Scientist: The target is a DUF3168 domain-containing protein: MPSTIDPVSLIVSWLTEHPVDRMSVSTTVPADRDPPFTTVRRTGGQLGLLHDTPLLTVRVWHVSEAEAMEAGRRTLDVLRRMSVEHPAVHSLDVLSLYTDRDPDTGRWYAELNLQVGLAPTLPELY

The starting binder is a nanobody, numbered sequentially along its chain: EVQLVESGGGVVQPGGSLRLSCVASRILLGYTSTAWYRQTPGNQRDWLATIFTSGSTNYADSVKGRFTVSRDNAKNTVYLQMNSLRPEDTALYYCRDLFKDYWGQGTLVTVSS

Predicted complex (target, then binder):
């Protein structure tokens, strides 16, 4: 595969370095705290020889719908900066933003579905 | 060993009220989120209500407006106040610690004429 960049790790690092309300960012729901916190997961996207376009789901968890949406909008603003400021990110398209409630625990989240265009990285081939 | 013990279940007529209690030992309910569930035979447990560490609460649509979850930290107890009970509320009711996934043994609520 041409890319060695883990897109989930890239997003996690970016959001950690540009925090919204001091939220922790992880790949799984934390077992030791309530919201607010943010989770990042790859949910699809095509792996190309010269171009990776991962589909990522970012969930911004909170205790209420209104707070989840507010934090979600702020998180979207931070993510959109990547396409301008991060050299490995060629594009970042927001496909959807909506709120929903986890039916097992009653926690709210804002869900951002993103398609991220990453430049292929070939250092392992050279 | 952490224990959660539910109590307050019983038989009540439709339209009646019950208050369930979830008392904890060896875990402080003020430092976790507690949720209530119910289960009928042959079905999965259904989520009903959550009280977060902050005291904020969320409810399933099926019980919103009829059930109220609350916490008394001095008694290390979480309550579920159930009003306007219906026959379909008949179930085994459980509390659960959401951080470490501890469950109680359940208390039976029967709503019948």
């Amino acid at each position: 595969m041409p890319s060695t960049i883990d897109p989930v790790s890239l997003i996690v690092s970016w959001l950690t370095e540009h925090p919204v309300d001091r939220m922790s960012v992880s790949t799984t729901v934390p077992a030791d705290r309530d919201p607010p916190f943010t989770t990042v997961r790859r949910t699809g996207g095509q792996l190309g020889l010269l171009h990776d376009t991962p589909l990522l789901t970012v969930r911004v968890w909170h205790v209420s719908e209104a707070e989840a949406m507010e934090a979600g909008r702020r998180t979207l603003d931070v993510l959109r900066r990547m396409s301008v400021e991060h050299p490995a990110v060629h594009s970042l398209d927001v496909l959807s933003l909506y709120t929903d409630r986890d039916p097992d625990t009653g926690r709210w989240y804002a869900e951002l579905n993103l398609q991220v265009g990453l430049a292929p990285t070939l250092p392992e081939l050279y | 060993e952490v224990q959660l013990v539910e109590s307050g279940g019983g038989v009540v007529q439709p339209g009646g009220s019950l208050r369930l209690s979830c008392v904890a030992s060896r875990i402080l309910l003020g430092y976790t989120s507690t949720a209530w569930y119910r289960q009928t035979p042959g079905n999965q447990r259904d989520w009903l209500a959550t009280i977060f560490t902050s005291g904020s609460t969320n409810y399933a649509d099926s019980v919103k407006g009829r059930f109220t979850v609350s916490r008394d930290n001095a008694k290390n107890t979480v309550y579920l106040q159930m009003n306007s009970l219906r026959p379909e509320d008949t179930a085994l009711y459980y509390c659960r610690d959401l951080f470490k996934d501890y469950w109680g043994q359940g208390t039976l609520v029967t709503v019948s004429s």

Which part of the target are we looking at?

Colleague: The site comprises target loop residues A31 to P35, V63 and P103 to T105, plus strand residues R101 and G106 to W108. None of these binders has been made or assayed, so structures and outcomes alike are computed.

Scientist: The starting nanobody has no reliable pose, so T57 in CDR2 has no assignable contacts. Does T57I make it bind better?

Colleague: Yes, predicted binding goes up, and this mutant becomes the template for further mutations. The binder now takes a defined pose, but I57 makes no lasting target contact, so contacts don't explain the gain.

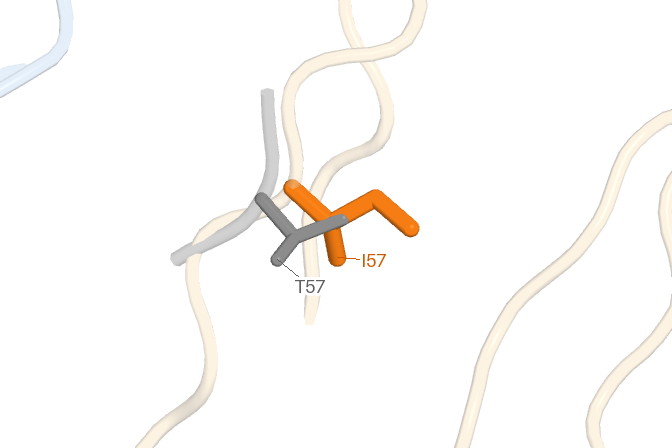
T57I is shown with the old side chain gray and the new one orange; target residues, blue in close-ups, are too distant to appear. Throughout, dashed lines are the polar contacts of just the one model drawn; the text follows the consensus of the predictions, so the two can differ.

Scientist: T53 in CDR2 hydrogen-bonds to target D34 through both backbone and side chain. What does T53K do to affinity?

Colleague: It lowers predicted affinity, and the pose becomes uncertain. Lysine could pair with aspartate in principle, but is probably too long to replace threonine's close hydrogen bond.

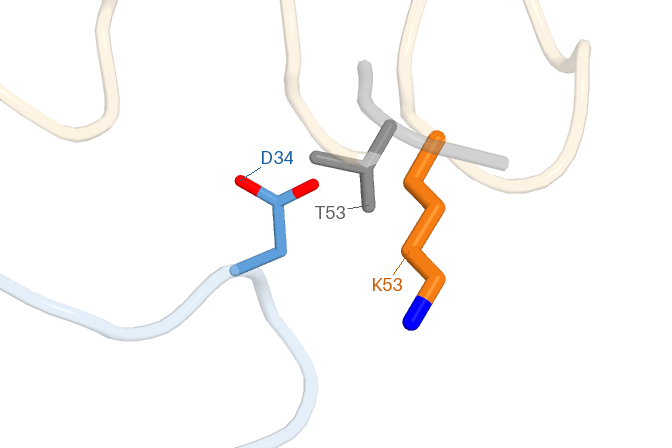
T53K is shown with target D34.

Scientist: T50 in CDR2 hydrogen-bonds to the backbone of target T105. How does T50Y compare with the template?

Colleague: It is predicted to do far worse, with no dependable pose. The bulky ring probably cannot fit where a short hydroxyl side chain reaches the target backbone.

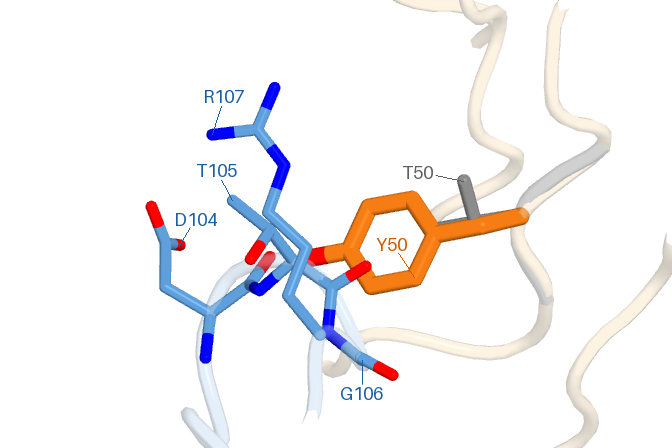
T50Y is laid onto the template's pose beside target D104, T105, G106 and R107.

Scientist: F52 in CDR2 rests against target D34, V63 and R107. Is binding preserved, improved or reduced after F52V?

Colleague: Greatly reduced in the prediction, and the binder has no clear placement. Valine is hydrophobic too, but likely too short to span those residues.

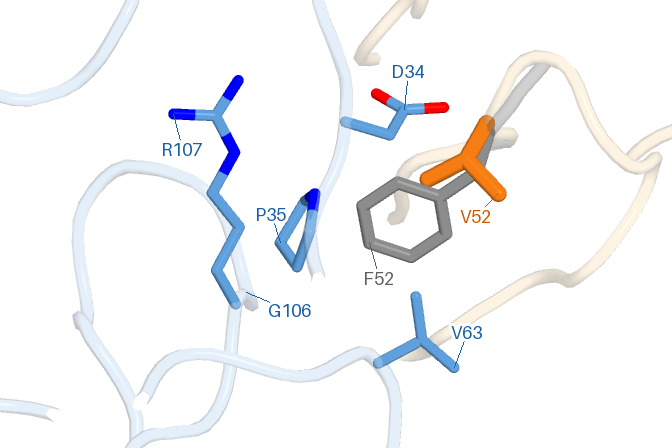
F52V is overlaid on the template's pose with target D34, P35, V63, G106 and R107.

Scientist: F99 in CDR3 lies along target A31 to D34. Does binding go down with F99L?

Colleague: Yes, modelled binding falls sharply, leaving no trustworthy pose. Leucine may lack the broad, flat face needed to cover that loop.

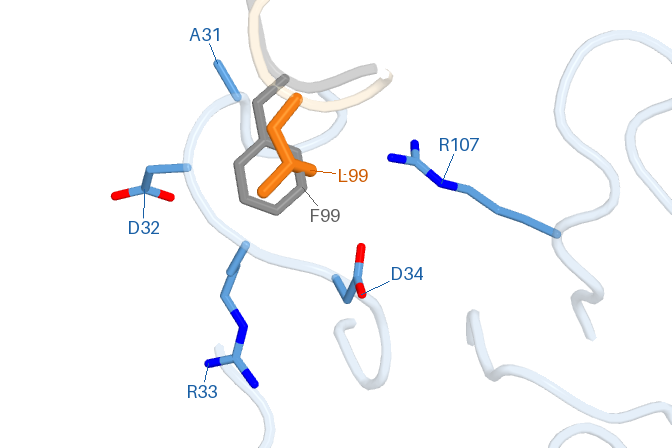
F99L is shown with target A31 to D34 and R107.

Scientist: Its CDR3 neighbour L98 sits against target T105. Does L98P help binding?

Colleague: No, it is predicted to bind much worse, and no convincing pose emerges. Proline restricts the backbone and removes an amide hydrogen, so it may distort CDR3 as well as lose the packing.

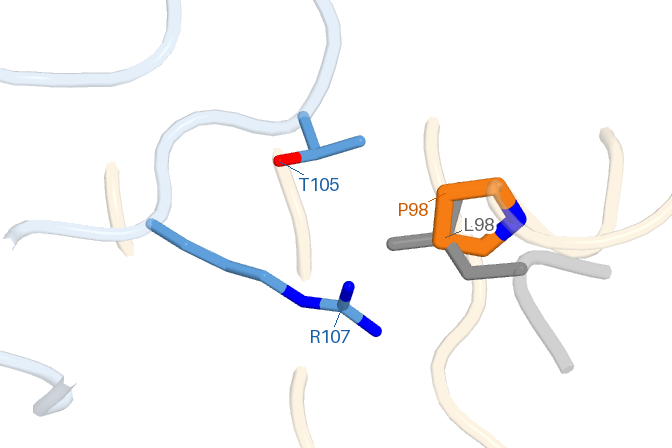
L98P is laid onto the template's pose near target T105 and R107.

Scientist: Back at binder F99, which covers target A31 to D34, what does F99M do to affinity?

Colleague: It lowers computed affinity, though less severely than leucine does. The pose is again unresolved. Flexible methionine may adapt to the loop somewhat better while still failing to replace the ring.

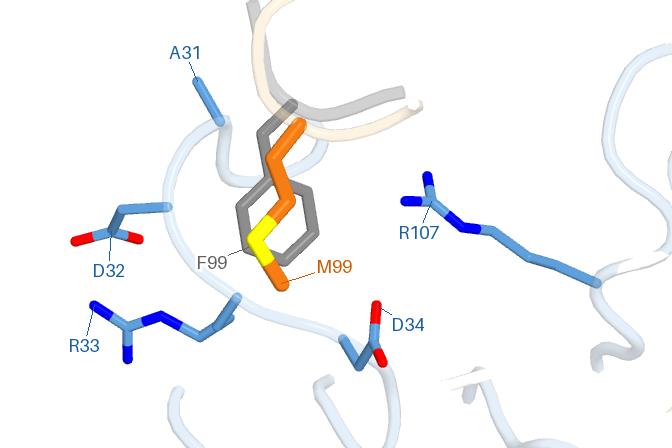
F99M is shown with target A31 to D34 and R107.

Scientist: Y31 in CDR1 has no persistent target contact. How does Y31L compare with the template?

Colleague: It is expected to outperform it, so the template now carries T57I+Y31L. L31 makes no persistent contact either. An effect on CDR1's shape is possible, but the contacts offer no explanation.

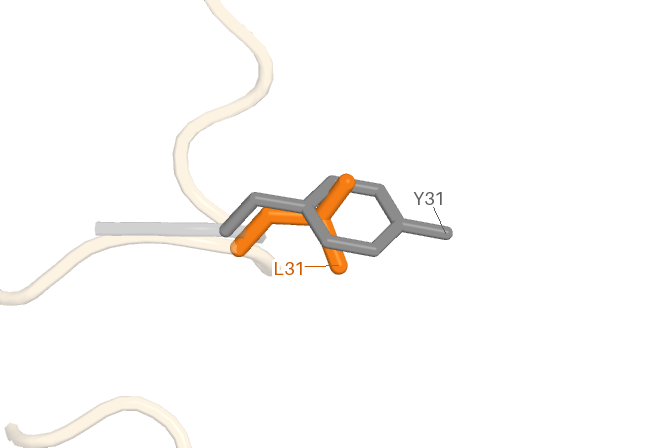
Y31L is shown with no target residue close enough to draw.

Scientist: Binder F52 contacts target D34, V63 and R107. Does F52I preserve, improve or reduce binding?

Colleague: It reduces predicted binding heavily, and the binder cannot be placed reliably. Isoleucine is larger than valine, yet its branched shape is apparently no substitute for a ring.

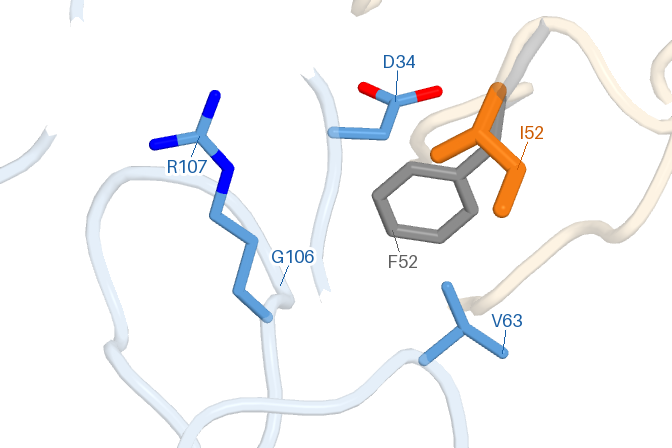
F52I is overlaid on the template's pose with target D34, V63, G106 and R107.

Scientist: S54 in CDR2 only grazes target D34. Does binding drop after S54N?

Colleague: Yes, predicted binding drops. The mutant still has a defined pose, with N54 brushing target V63 instead. The larger amide gains no hydrogen bond to the target and may be harder to accommodate.

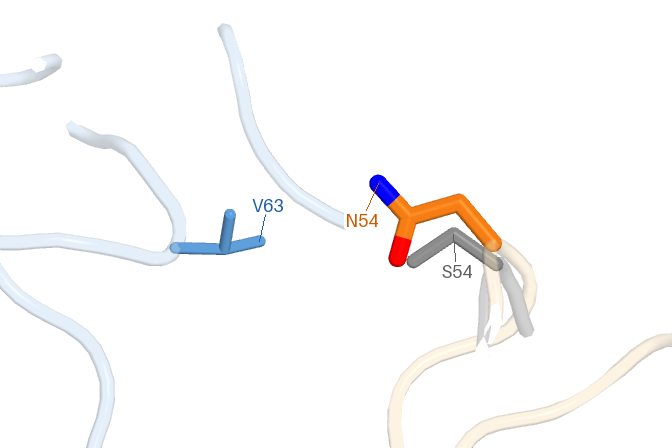
S54N is shown with target V63.

Scientist: In the current template, F99 lies against target D32, R33 and D34. Does F99L improve binding in this background?

Colleague: No, computed binding is again far weaker, without a settled pose. The CDR1 mutation does not seem to relieve the need for a ring here.

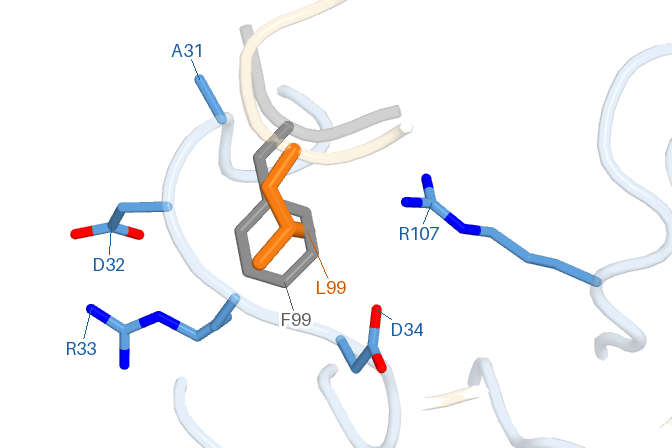
F99L appears beside target A31 to D34 and R107.

Scientist: R96 in CDR3 forms a salt bridge with target D104. Tell me what R96H does to affinity.

Colleague: It lowers predicted affinity steeply, and the pose is no longer dependable. Histidine is shorter and mostly uncharged at neutral pH, so it probably cannot maintain the salt bridge.

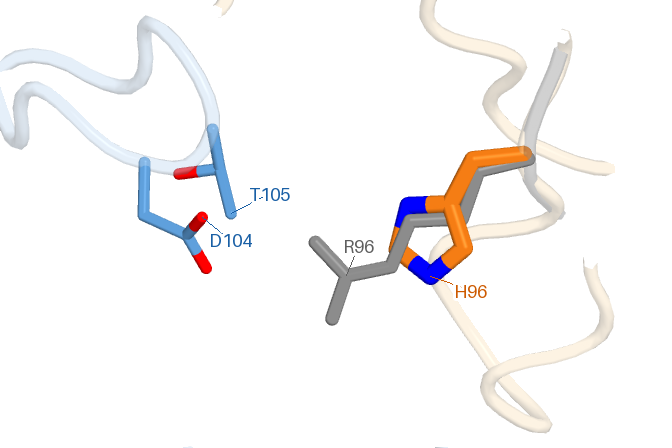
R96H is laid onto the template's pose near target D104 and T105.

Scientist: Binder S54 lightly contacts target D34. How does S54D fare against the template?

Colleague: It is predicted to fall far short, with no clear binding orientation. Aspartate is about the size of asparagine but costs more, which suggests added repulsion from target D34.

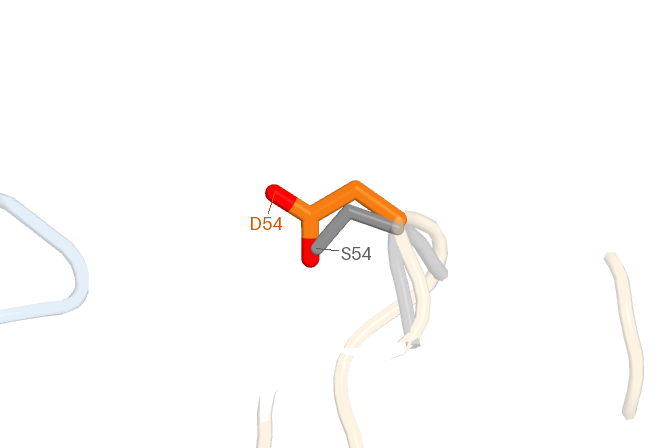
S54D is overlaid on the template's pose, with no target residue near enough to draw.

Scientist: And F52D, replacing the binder ring that meets target D34, V63 and R107: is binding preserved, improved or reduced?

Colleague: Strongly reduced in the model, with no credible pose. Any attraction to target R107 is probably outweighed by lost packing, as with valine and isoleucine, and perhaps by repulsion from target D34.

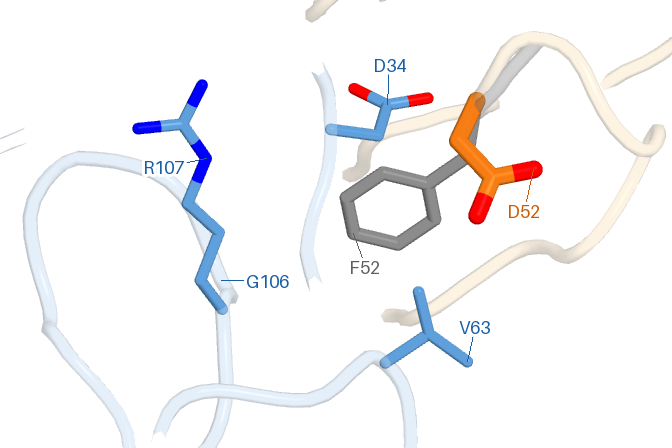
F52D is laid onto the template's pose with target D34, V63, G106 and R107.

Scientist: Binder T53 hydrogen-bonds to target D34. Does binding go down with T53S?

Colleague: Yes, predicted binding goes down a long way, and the placement becomes uncertain. Serine keeps the hydroxyl, so threonine's methyl group may help orient it. The contacts don't explain why serine fares worse than lysine.

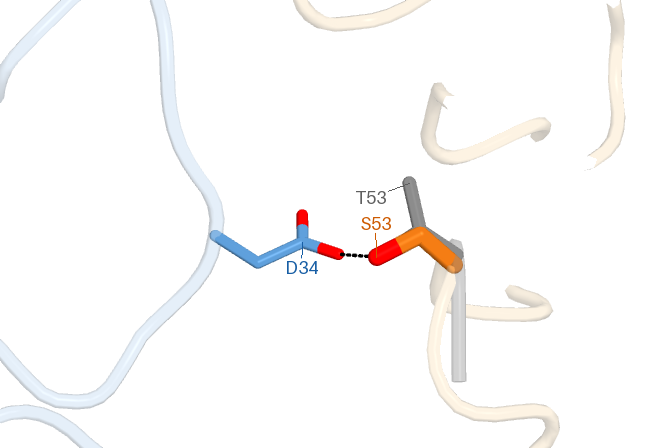
T53S is shown with target D34.

Scientist: Does F99I, at the binder position covering target D32 to D34, give better binding?

Colleague: No, modelled binding is much worse, with no reliable pose. Leucine, methionine and isoleucine all fall short, suggesting that this loop favors an aromatic face over hydrophobicity alone.

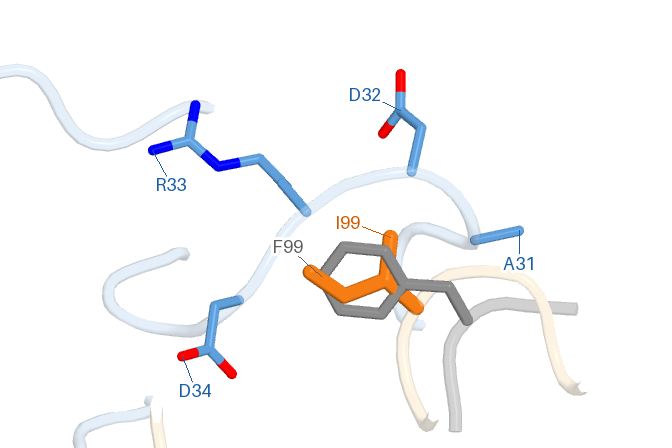
F99I is shown with target A31 to D34.

Scientist: Binder S54 has that glancing contact with target D34. What does S54A do to affinity?

Colleague: It raises predicted affinity, making the template T57I+Y31L+S54A. A54 still only skims target D34. Taken with asparagine and aspartate, this suggests that the position suits a small side chain and needs no hydroxyl.

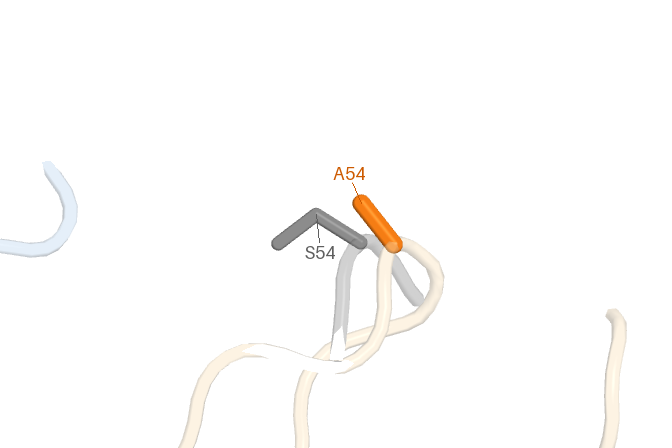
S54A is shown with no target residue close enough to draw.

Scientist: L28 in CDR1 makes no stable target contact. How does L28D compare with the template?

Colleague: It is predicted to outperform it by a wide margin, and the mutation is kept. D28 has no stable contact either, so the cause is unclear. It may alter the loop's conformation or longer-range electrostatics.

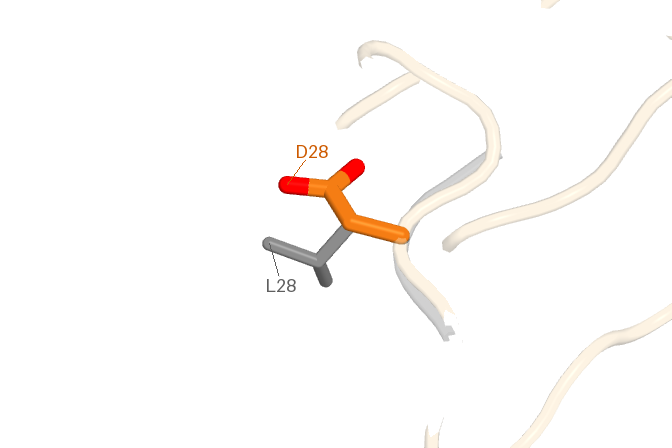
L28D is shown with no target residue within drawing distance.

Scientist: Which design comes out best overall?

Colleague: The T57I+Y31L+S54A+L28D mutant, which has a confidently modelled interface and is predicted to bind far better than the start: EVQLVESGGGVVQPGGSLRLSCVASRIDLGLTSTAWYRQTPGNQRDWLATIFTAGSINYADSVKGRFTVSRDNAKNTVYLQMNSLRPEDTALYYCRDLFKDYWGQGTLVTVSS

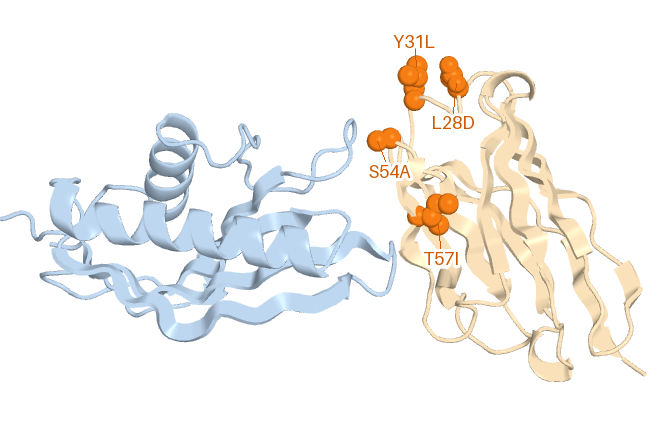
The final complex shows the target in pale blue and the binder in pale orange, with side chains that differ from the start as orange spheres.

Scientist: So what does this target want from a binder?

Colleague: The predictions favor a grip on two acidic loops. At the first, target D34 takes hydrogen bonds from binder S33 and T53, while binder F99 covers target A31 to D34 and binder F52 spans target D34, V63 and R107. Phenylalanine beats every replacement tried at 52 and 99, as threonine does at 53.

At the second, they favor a long, positive R96 on the binder to pair with target D104, with binder L98 packing against target T105 and a compact T50 bonding to its backbone. Binder W47 lies against target R101 and D104 to G106, and binder Y37, N58 and Y59 add hydrogen bonds, though no mutant probes those four positions or S33.

They also favor a small residue such as alanine at binder position 54, along with I57, L31 and D28, whose benefits come without steady contacts. On the binder, they argue against losing either phenylalanine ring, swapping T53 or R96 even for similar residues, adding bulk at 50 or 54, putting proline at 98, or placing negative charge beside target D34.